# Substitutions in an antibody Fv against an AMP-binding protein

Our target is an AMP-binding protein from Enterobacterales: AQLVMAPPDAHRDPEALQQLFARYKVTTTHFVPSMLAAFVAALDHPAAIACCASLRNVFCSGAALPTDLSRSWETLTRVPLHNL

Our starting Fv, numbered sequentially along each chain, is: VH: DVQLQESGPSLVKPSQTLSLTCSVTGDSVSSNGWSWIRKFPGNRLEYMGYVNSGGSTYYNPSLKSRISITRDTSKNQYYLDLNSVTTEDTATYYCANRNLYYWGQGTLVTVSA VL: DIVLTQSPATLSVTPGNSVSLSCRASQSIDIFLHWYQQKSHESPRLLIKYASESMSGIPSRFSGSGSGTDFTLSINSVETEDFGMYFCQQSYDRPRTFGGGTKLEIK

Folding the sequences together gives this model.
């Protein structure tokens, strides 16, 4: 498993995160709900979803994780989302 | 709650630039991606493009040379500029978030000599 | 661009009856098909995402089905508030595209 700590600025650009995930074969990552929402909205074509192919576990912090967002993540990626 | 409101002129002359503003409340313009969509007479909808949370843009190829989407994070607004309009650009223009869950009320822009 | 063809263009129905609206894609788009309602003088409202997932607050009489190229929006027991335009929209590839719409009107 590989955990890659991206710079904070890279987390603001969902396309940049897609490229990092694909390049480094990231298996585990963490989001705050707002970043997850922006990232999910950017999974809007097959190549974008394919960038998530190496992910195995994704963590999201905060009790404010909307059910619709969690559901969309699972639908698009089929990767477990762990609400911390 | 996220709310979006379009503003700008309702009448633009051919060959001019159509410029619209979307004011966003309930979310930061820099925290999400934002889109422009238009609806022509006859109910045809066209996705025009977006600006993502990092500031990068995507434009529908049908509009590529004429469209610009920008934002001003200090005003919490984003903008549409459509150059060299013709009467075929007459439509109701909507702002929306990138995945089209939240829409503004729409503003009709007529292009007429 | 991926073309979405909606049929019929107009659907006349007596309130209380059930209807189905069709959307066909020019290529497989898996489940990346979404349904919107637009009433006169209103903005579009997302009803169903990813072919069959109802948005919060949408009446249970609306349901979606299909995958690949053939998609259906079903409205059981149409109510007078349901009249208006219905659009399908795909998010499988860029640019996102919309169907031409089905107008649901009173018979």
């Amino acid at each position: 498993a590989q955990l890659v700590m991206a710079p904070p600025d890279a987390h603001r650009d969902p396309e940049a995160l897609q490229q990092l995930f694909a390049r480094y074969k990231v298996t585990t990552t963490h989001f705050v709900p707002s970043m997850l929402a922006a990232f999910v909205a950017a999974l809007d074509h097959p190549a974008a979803i394919a960038c998530c192919a190496s992910l195995r576990n994704v963590f999201c912090s905060g009790a404010a994780l909307p059910t619709d967002l969690s559901r969309s993540w699972e639908t698009l990626t089929r990767v477990p989302l762990h609400n911390l | 709650d996220v709310q979006l409101q379009e503003s700008g002129p309702s009448l633009v002359k051919p060959s001019q630039t159509l410029s619209l503003t979307c004011s966003v409340t309930g979310d930061s313009v820099s925290s999400n991606g934002w889109s422009w969509i238009r609806k022509f007479p006859g109910n045809r909808l066209e996705y025009m493009g977006y600006v993502n949370s990092g500031g990068s843009t995507y434009y529908n190829p049908s509009l590529k040379s004429r469209i610009s989407i920008t934002r001003d994070t200090s005003k919490n607004q984003y903008y549409l500029d459509l150059n060299s309009v013709t009467t075929e650009d007459t439509a109701t223009y909507y702002c929306a978030n990138r995945n089209l869950y939240y829409w503004g009320q729409g503003t009709l822009v007529t292009v007429s000599a | 661009d991926i073309v979405l063809t909606q049929s019929p263009a107009t659907l006349s129905v007596t309130p209380g009856n059930s209807v189905s609206l069709s959307c066909r894609a020019s290529q497989s788009i898996d489940i990346f098909l979404h349904w919107y309602q637009q009433k006169s003088h209103e903005s579009p409202r997302l009803l169903i995402k990813y072919a069959s997932e109802s948005m919060s607050g949408i009446p249970s009489r609306f349901s979606g089905s299909g995958s690949g190229t053939d998609f259906t929006l079903s409205i059981n027991s149409v109510e007078t508030e349901d009249f208006g335009m219905y659009f399908c929209q795909q998010s499988y590839d860029r640019p996102r595209t919309f169907g031409g719409g089905t107008k649901l009107e009173i018979k």

Every structure and outcome here is a computed prediction, untested by experiment.

## Step 1: H:S53Y+L:Y92F

H:S53Y+L:Y92F is expected to weaken binding. H: and L: mark the binder's heavy and light chains, and target residues carry no prefix. In CDR-H2, H:S53 hydrogen bonds to the backbone of R12, while L:Y92 in CDR-L3 rests against P46. The variant cannot be placed reliably on the target. Tyrosine may be too bulky beside R12, but we can't separate that from the lost light-chain hydroxyl.

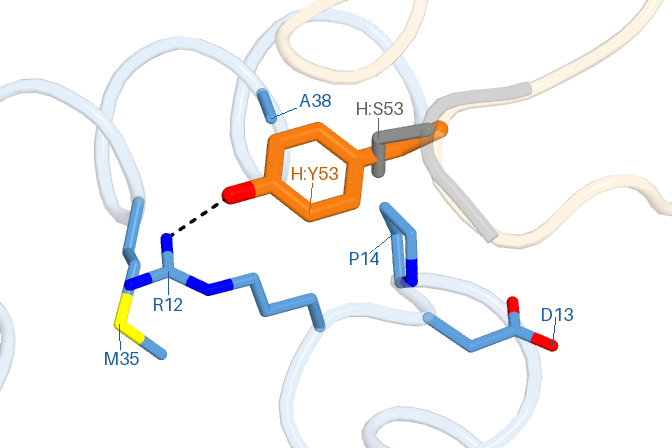
H:S53Y near R12, D13 and P14, with the old side chain gray, the new one orange and target residues blue. Dashes in these pictures mark polar contacts in a single prediction; only those that persist from model to model count as bonds in the text.

## Step 2: L:K49L+L:S91K

Here's what L:K49L+L:S91K does to this binder: it sharply lowers predicted affinity. Framework residue L:K49 hydrogen bonds to S72, which a leucine side chain cannot do. L:S91 in CDR-L3 only grazes D44 and H45, and lysine might lack room there despite the acid nearby. With no dependable structure, both explanations are guesses.

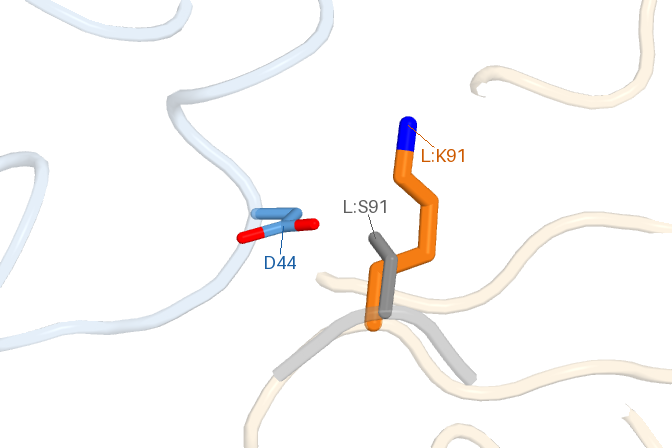
L:S91K beside D44, with the variant laid onto the earlier pose.

## Step 3: H:N52D+H:N99L

The binder with H:N52D+H:N99L should, by prediction, bind far less avidly than the current lead, still our starting Fv. H:N52 hydrogen bonds to D13 and E15, and H:N99 in CDR-H3 lies against A41. The new arrangement is uncertain, but an aspartate facing two acids would plausibly be repelled. The leucine may contribute too.

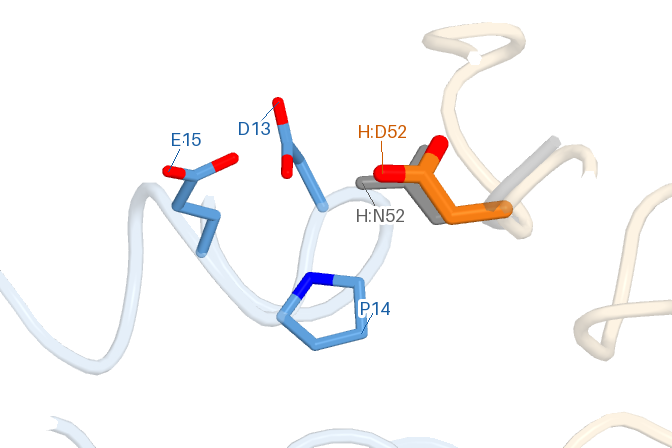
H:N52D with D13, P14 and E15.

## Step 4: L:Y50I+L:Y92G

L:Y50I+L:Y92G weakens modelled binding. The ring of L:Y50 in CDR-L2 covers S72, T75 and L76 on a target helix, and L:Y92 covers P46. No trustworthy pose emerges, though trading two broad rings for a smaller branched side chain and a glycine probably costs packing surface.

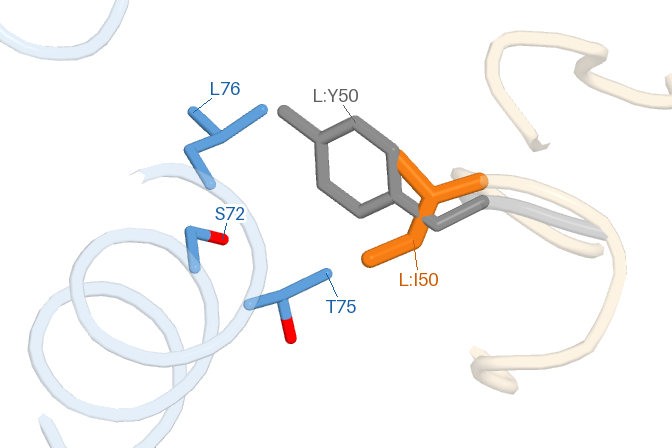
L:Y50I at S72, T75 and L76, with the variant superimposed on the earlier pose.

## Step 5: H:S31L+H:G54Y

Following H:S31L+H:G54Y, computed affinity decreases relative to the current lead. H:S31 in CDR-H1 brushes S34 and A38, and H:G54 shares a backbone hydrogen bond with R12. Glycine lets backbones approach closely, so tyrosine could obstruct that, but the variant's placement is too doubtful to tell.

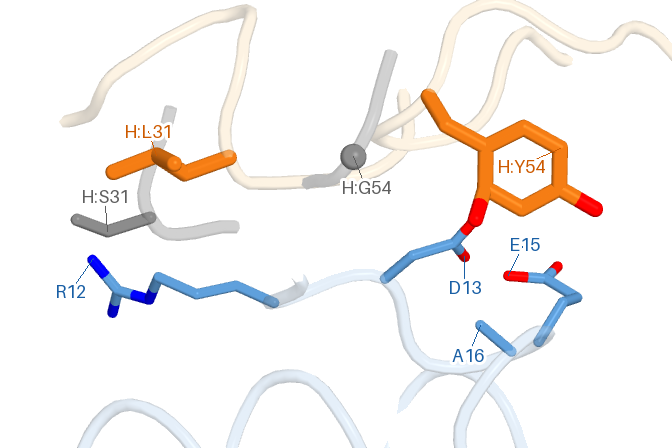
H:S31L+H:G54Y with R12, D13, E15 and A16.

## Step 6: H:G54D+L:S91Y

H:G54D+L:S91Y is expected to weaken binding greatly. The glycine that bonds to R12 becomes an acid near D13, and the small serine near D44 and H45 becomes a large ring. Repulsion and crowding are reasonable suspects, though we have no reliable complex to inspect. The starting Fv remains our lead.

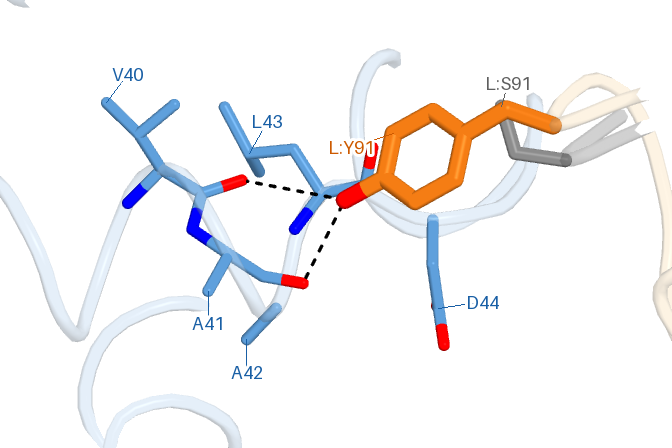
L:S91Y beside the target stretch from V40 to D44.

## Step 7: L:E53Q+L:D93N

Here's what L:E53Q+L:D93N does: it raises predicted affinity, and we carry both forward. L:E53 in CDR-L2 leans on R71 but sits near the like charge of D68. Neutral L:Q53 instead hydrogen bonds to T75, and L:K49 gains a hydrogen bond to the backbone of D68. In CDR-L3, L:N93 skims D44 and H45 just as the aspartate did. Each substitution removes an acid near a target acid, so either may be easing repulsion.

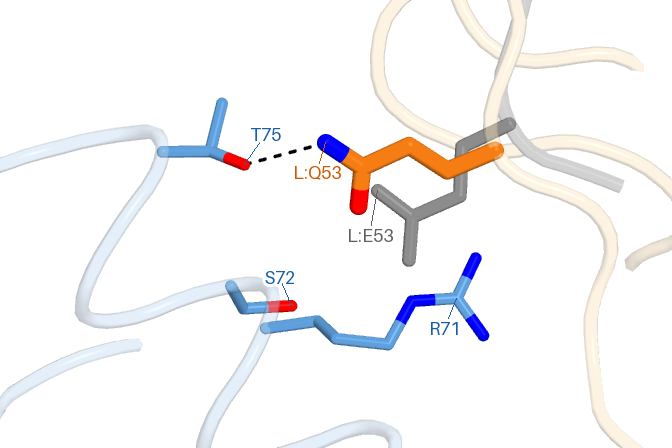
L:E53Q with R71, S72 and T75.

## Step 8: H:S31I+L:I31T

With H:S31I+L:I31T, the binder is predicted to bind more avidly than the current lead, and it takes over. H:I31 keeps the serine's faint contact with S34 and A38 and just reaches M35. L:T31 in CDR-L1, like the isoleucine before it, hardly meets T75. Elsewhere, L:Q53 now settles against R71. These small shifts don't clearly explain the gain.

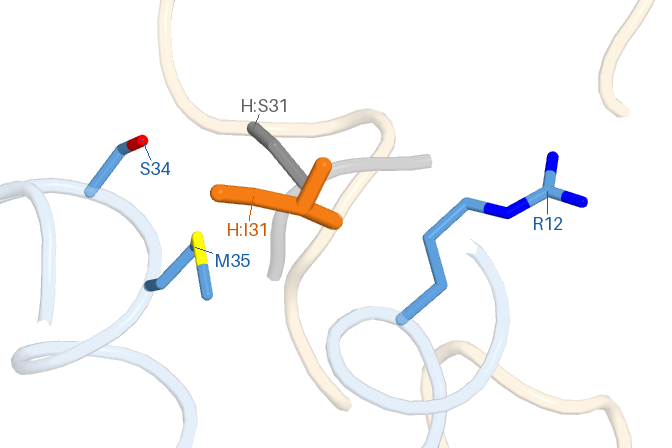
H:S31I with R12, S34 and M35.

## Step 9: L:D30E+L:Y50Q

L:D30E+L:Y50Q severely weakens computed binding. In the current lead, L:D30 in CDR-L1 forms a salt bridge with R78, and L:Y50 lies across S72, T75 and L76. The variant docks differently, and neither new residue holds a steady contact. Glutamate keeps the charge but changes the reach, and glutamine lacks the flat ring, so either could unsettle this side.

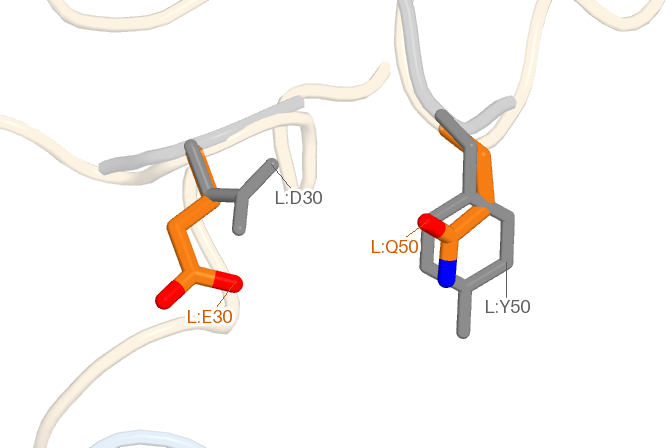
L:D30E+L:Y50Q, with the old binder laid onto the new pose and no target residue within drawing range.

## Step 10: L:D30Q

Following L:D30Q alone, predicted affinity falls far below the current lead's. The R78 salt bridge disappears, and glutamine merely grazes P46. L:F32 trades L76 for H45 and P46, and L:S91 gains a hydrogen bond to the backbone of D44. Meanwhile L:Y50 leaves S72, and L:K49 loses its bond to the backbone of D68. The aspartate's charge seems to help hold the light chain in position.

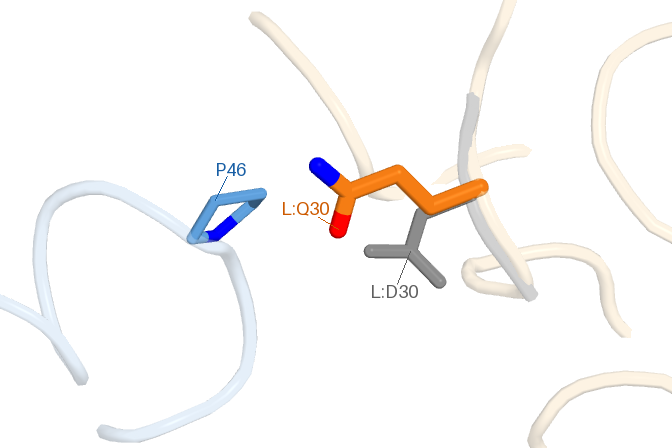
L:D30Q near P46, with the old binder superimposed on the new pose.

## Step 11: H:Y101F+L:N93D

H:Y101F+L:N93D is expected to weaken binding substantially. H:Y101 in CDR-H3 lightly touches D68 and S72, and without its hydroxyl it has no lasting contact. L:N93, by now resting on P46, reverts to an aspartate that rests on A47. L:K49 also loses a salt bridge that it makes with D68 in the current lead. The missing hydroxyl, the restored acid or both could be responsible.

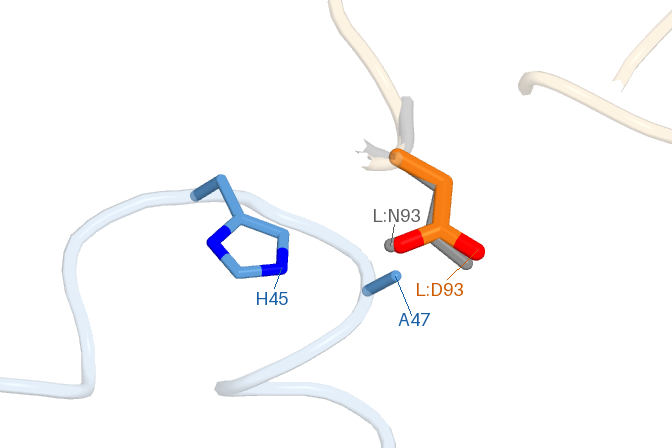
L:N93D with H45 and A47, the old binder laid onto the new pose.

## Step 12: H:S53G

Here's what H:S53G does to this binder: it raises modelled affinity, giving us a new lead. Serine's hydrogen bond to the R12 backbone gives way to one directly between the two backbones. H:S56 gains a hydrogen bond to D13, and L:R94 a salt bridge with E15. Removing the side chain probably lets CDR-H2 fit more snugly, which would also agree with the poorer showing of the variant carrying tyrosine here.

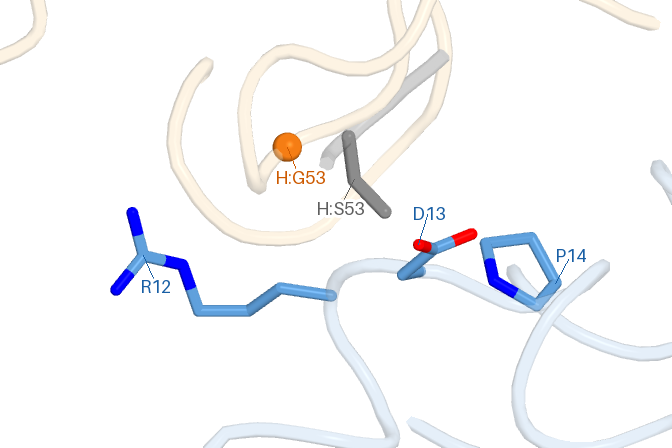
H:S53G with R12, D13 and P14.

## Step 13: H:S56F+H:R98W

The binder with H:S56F+H:R98W should, as modelled, bind far less avidly than the current lead. H:R98 in CDR-H3 forms salt bridges with both E15 and D44 while lying against A41 and A42, and H:S56 bonds to D13. These aromatic replacements offer neither the charge nor the hydroxyl. That is a likely cause, although the variant has no convincing pose.

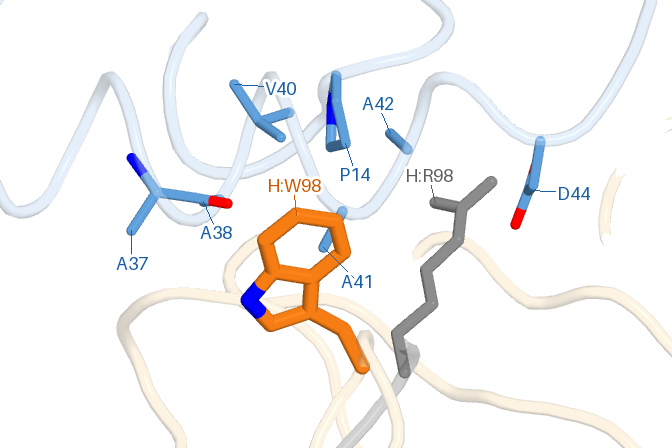
H:R98W near P14, A41, A42 and D44, with the variant laid onto the earlier pose.

## Step 14: H:N52T

H:N52T weakens predicted binding. Asparagine now sits against P14 and hydrogen bonds to E15, whereas threonine bonds to D13. Two light-chain salt bridges also go, L:R94 with E15 and L:R96 with D44. The shorter, branched side chain apparently changes how both chains sit, so polarity alone seems insufficient here.

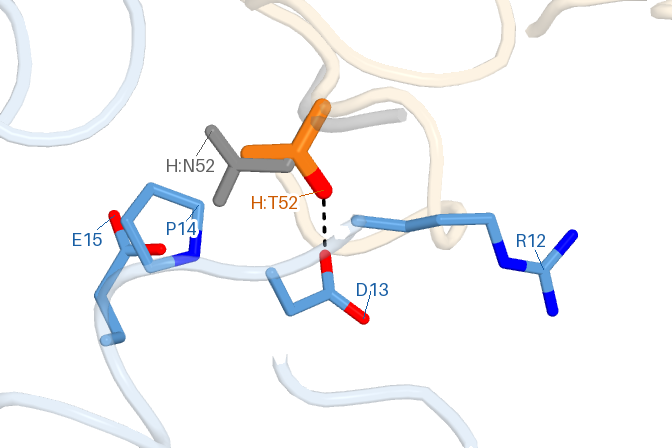
H:N52T with R12, D13, P14 and E15.

## Step 15: H:I31F+H:N99V

Following H:I31F+H:N99V, expected affinity decreases against the current lead. Phenylalanine presses on H11 and S34, which isoleucine only brushes, and valine keeps the A41 contact. But H:G53 and H:S56 lose their hydrogen bonds to R12 and D13, and L:R96 loses its D44 salt bridge. The added packing may come at the price of displacing these polar pairs.

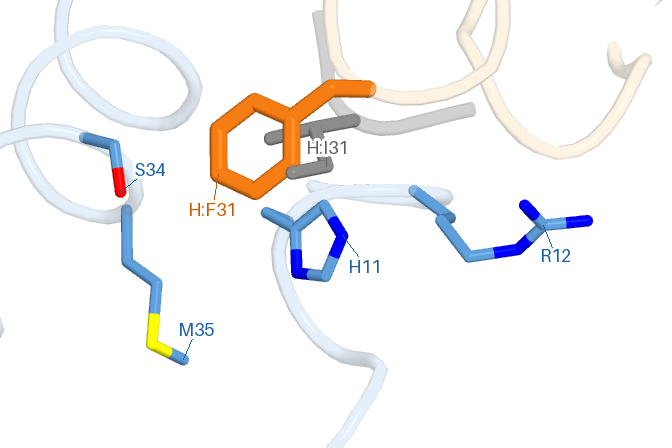
H:I31F with H11, R12, S34 and M35.

## Step 16: H:Y101L+L:Y50T

H:Y101L+L:Y50T is expected to weaken binding dramatically. In the current lead H:Y101 hydrogen bonds to S72, while leucine finds no stable partner. Threonine reduces the broad footprint of L:Y50 on S72, T75 and L76 to a glancing touch on T75, and L:R94 loses a hydrogen bond to H45. Both replacements are probably too short to hold this helix.

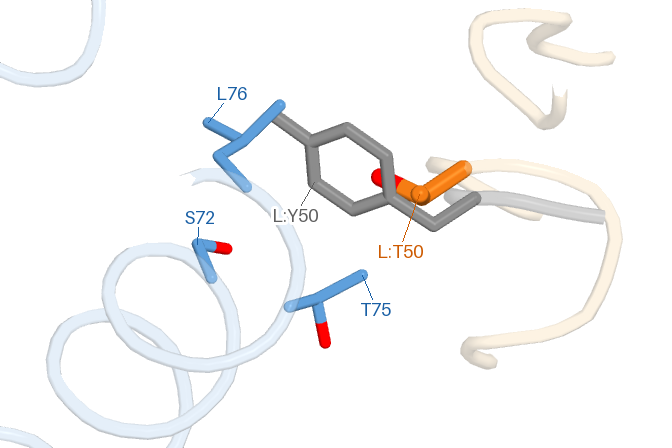
L:Y50T with S72, T75 and L76.

## H:S31I+H:S53G+L:I31T+L:E53Q+L:D93N together

Our best design is the lead from step 12, with a confidently modelled interface and far better predicted binding than the start.

Its sequence is: VH: DVQLQESGPSLVKPSQTLSLTCSVTGDSVSINGWSWIRKFPGNRLEYMGYVNGGGSTYYNPSLKSRISITRDTSKNQYYLDLNSVTTEDTATYYCANRNLYYWGQGTLVTVSA VL: DIVLTQSPATLSVTPGNSVSLSCRASQSIDTFLHWYQQKSHESPRLLIKYASQSMSGIPSRFSGSGSGTDFTLSINSVETEDFGMYFCQQSYNRPRTFGGGTKLEIK

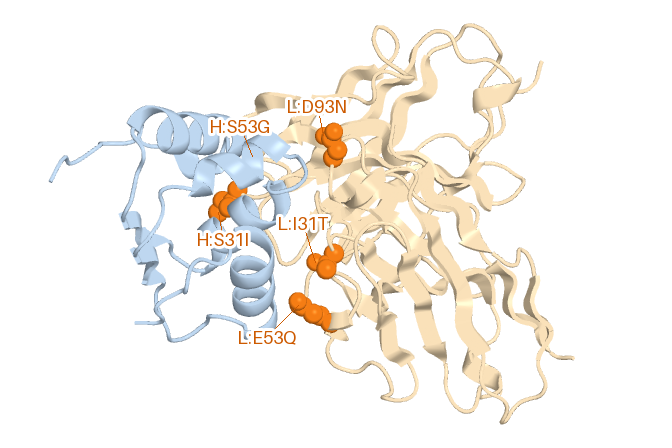
The whole final complex, target pale blue and binder pale orange, with side chains that differ from the start as orange spheres.

So what does this target want? Facing the acids E15 and D44, the predictions favor positive charge, supplied by H:R98, L:R94 and L:R96. Along R12 to E15, they favor a compact, polar CDR-H2: H:G53 and H:G54 for backbone bonding, with H:Y50, H:N52 and H:S56 hydrogen bonding to the acids.

At the helix running through D68 to L76, they favor the ring of L:Y50, the hydroxyl of H:Y101, the charge of L:K49 and a neutral L:Q53. Aromatic L:F32 covers I49 and L76, while L:Y92 and neutral L:N93 cover P46. L:D30 is worth keeping too, although its R78 salt bridge is not among the final contacts.

Since most substitutions come in pairs, many of these preferences remain inferences. Taken together, the predictions argue against adding acids near the target's acids, putting bulk into CDR-H2 or in place of L:S91, and shrinking the tyrosines at the interface.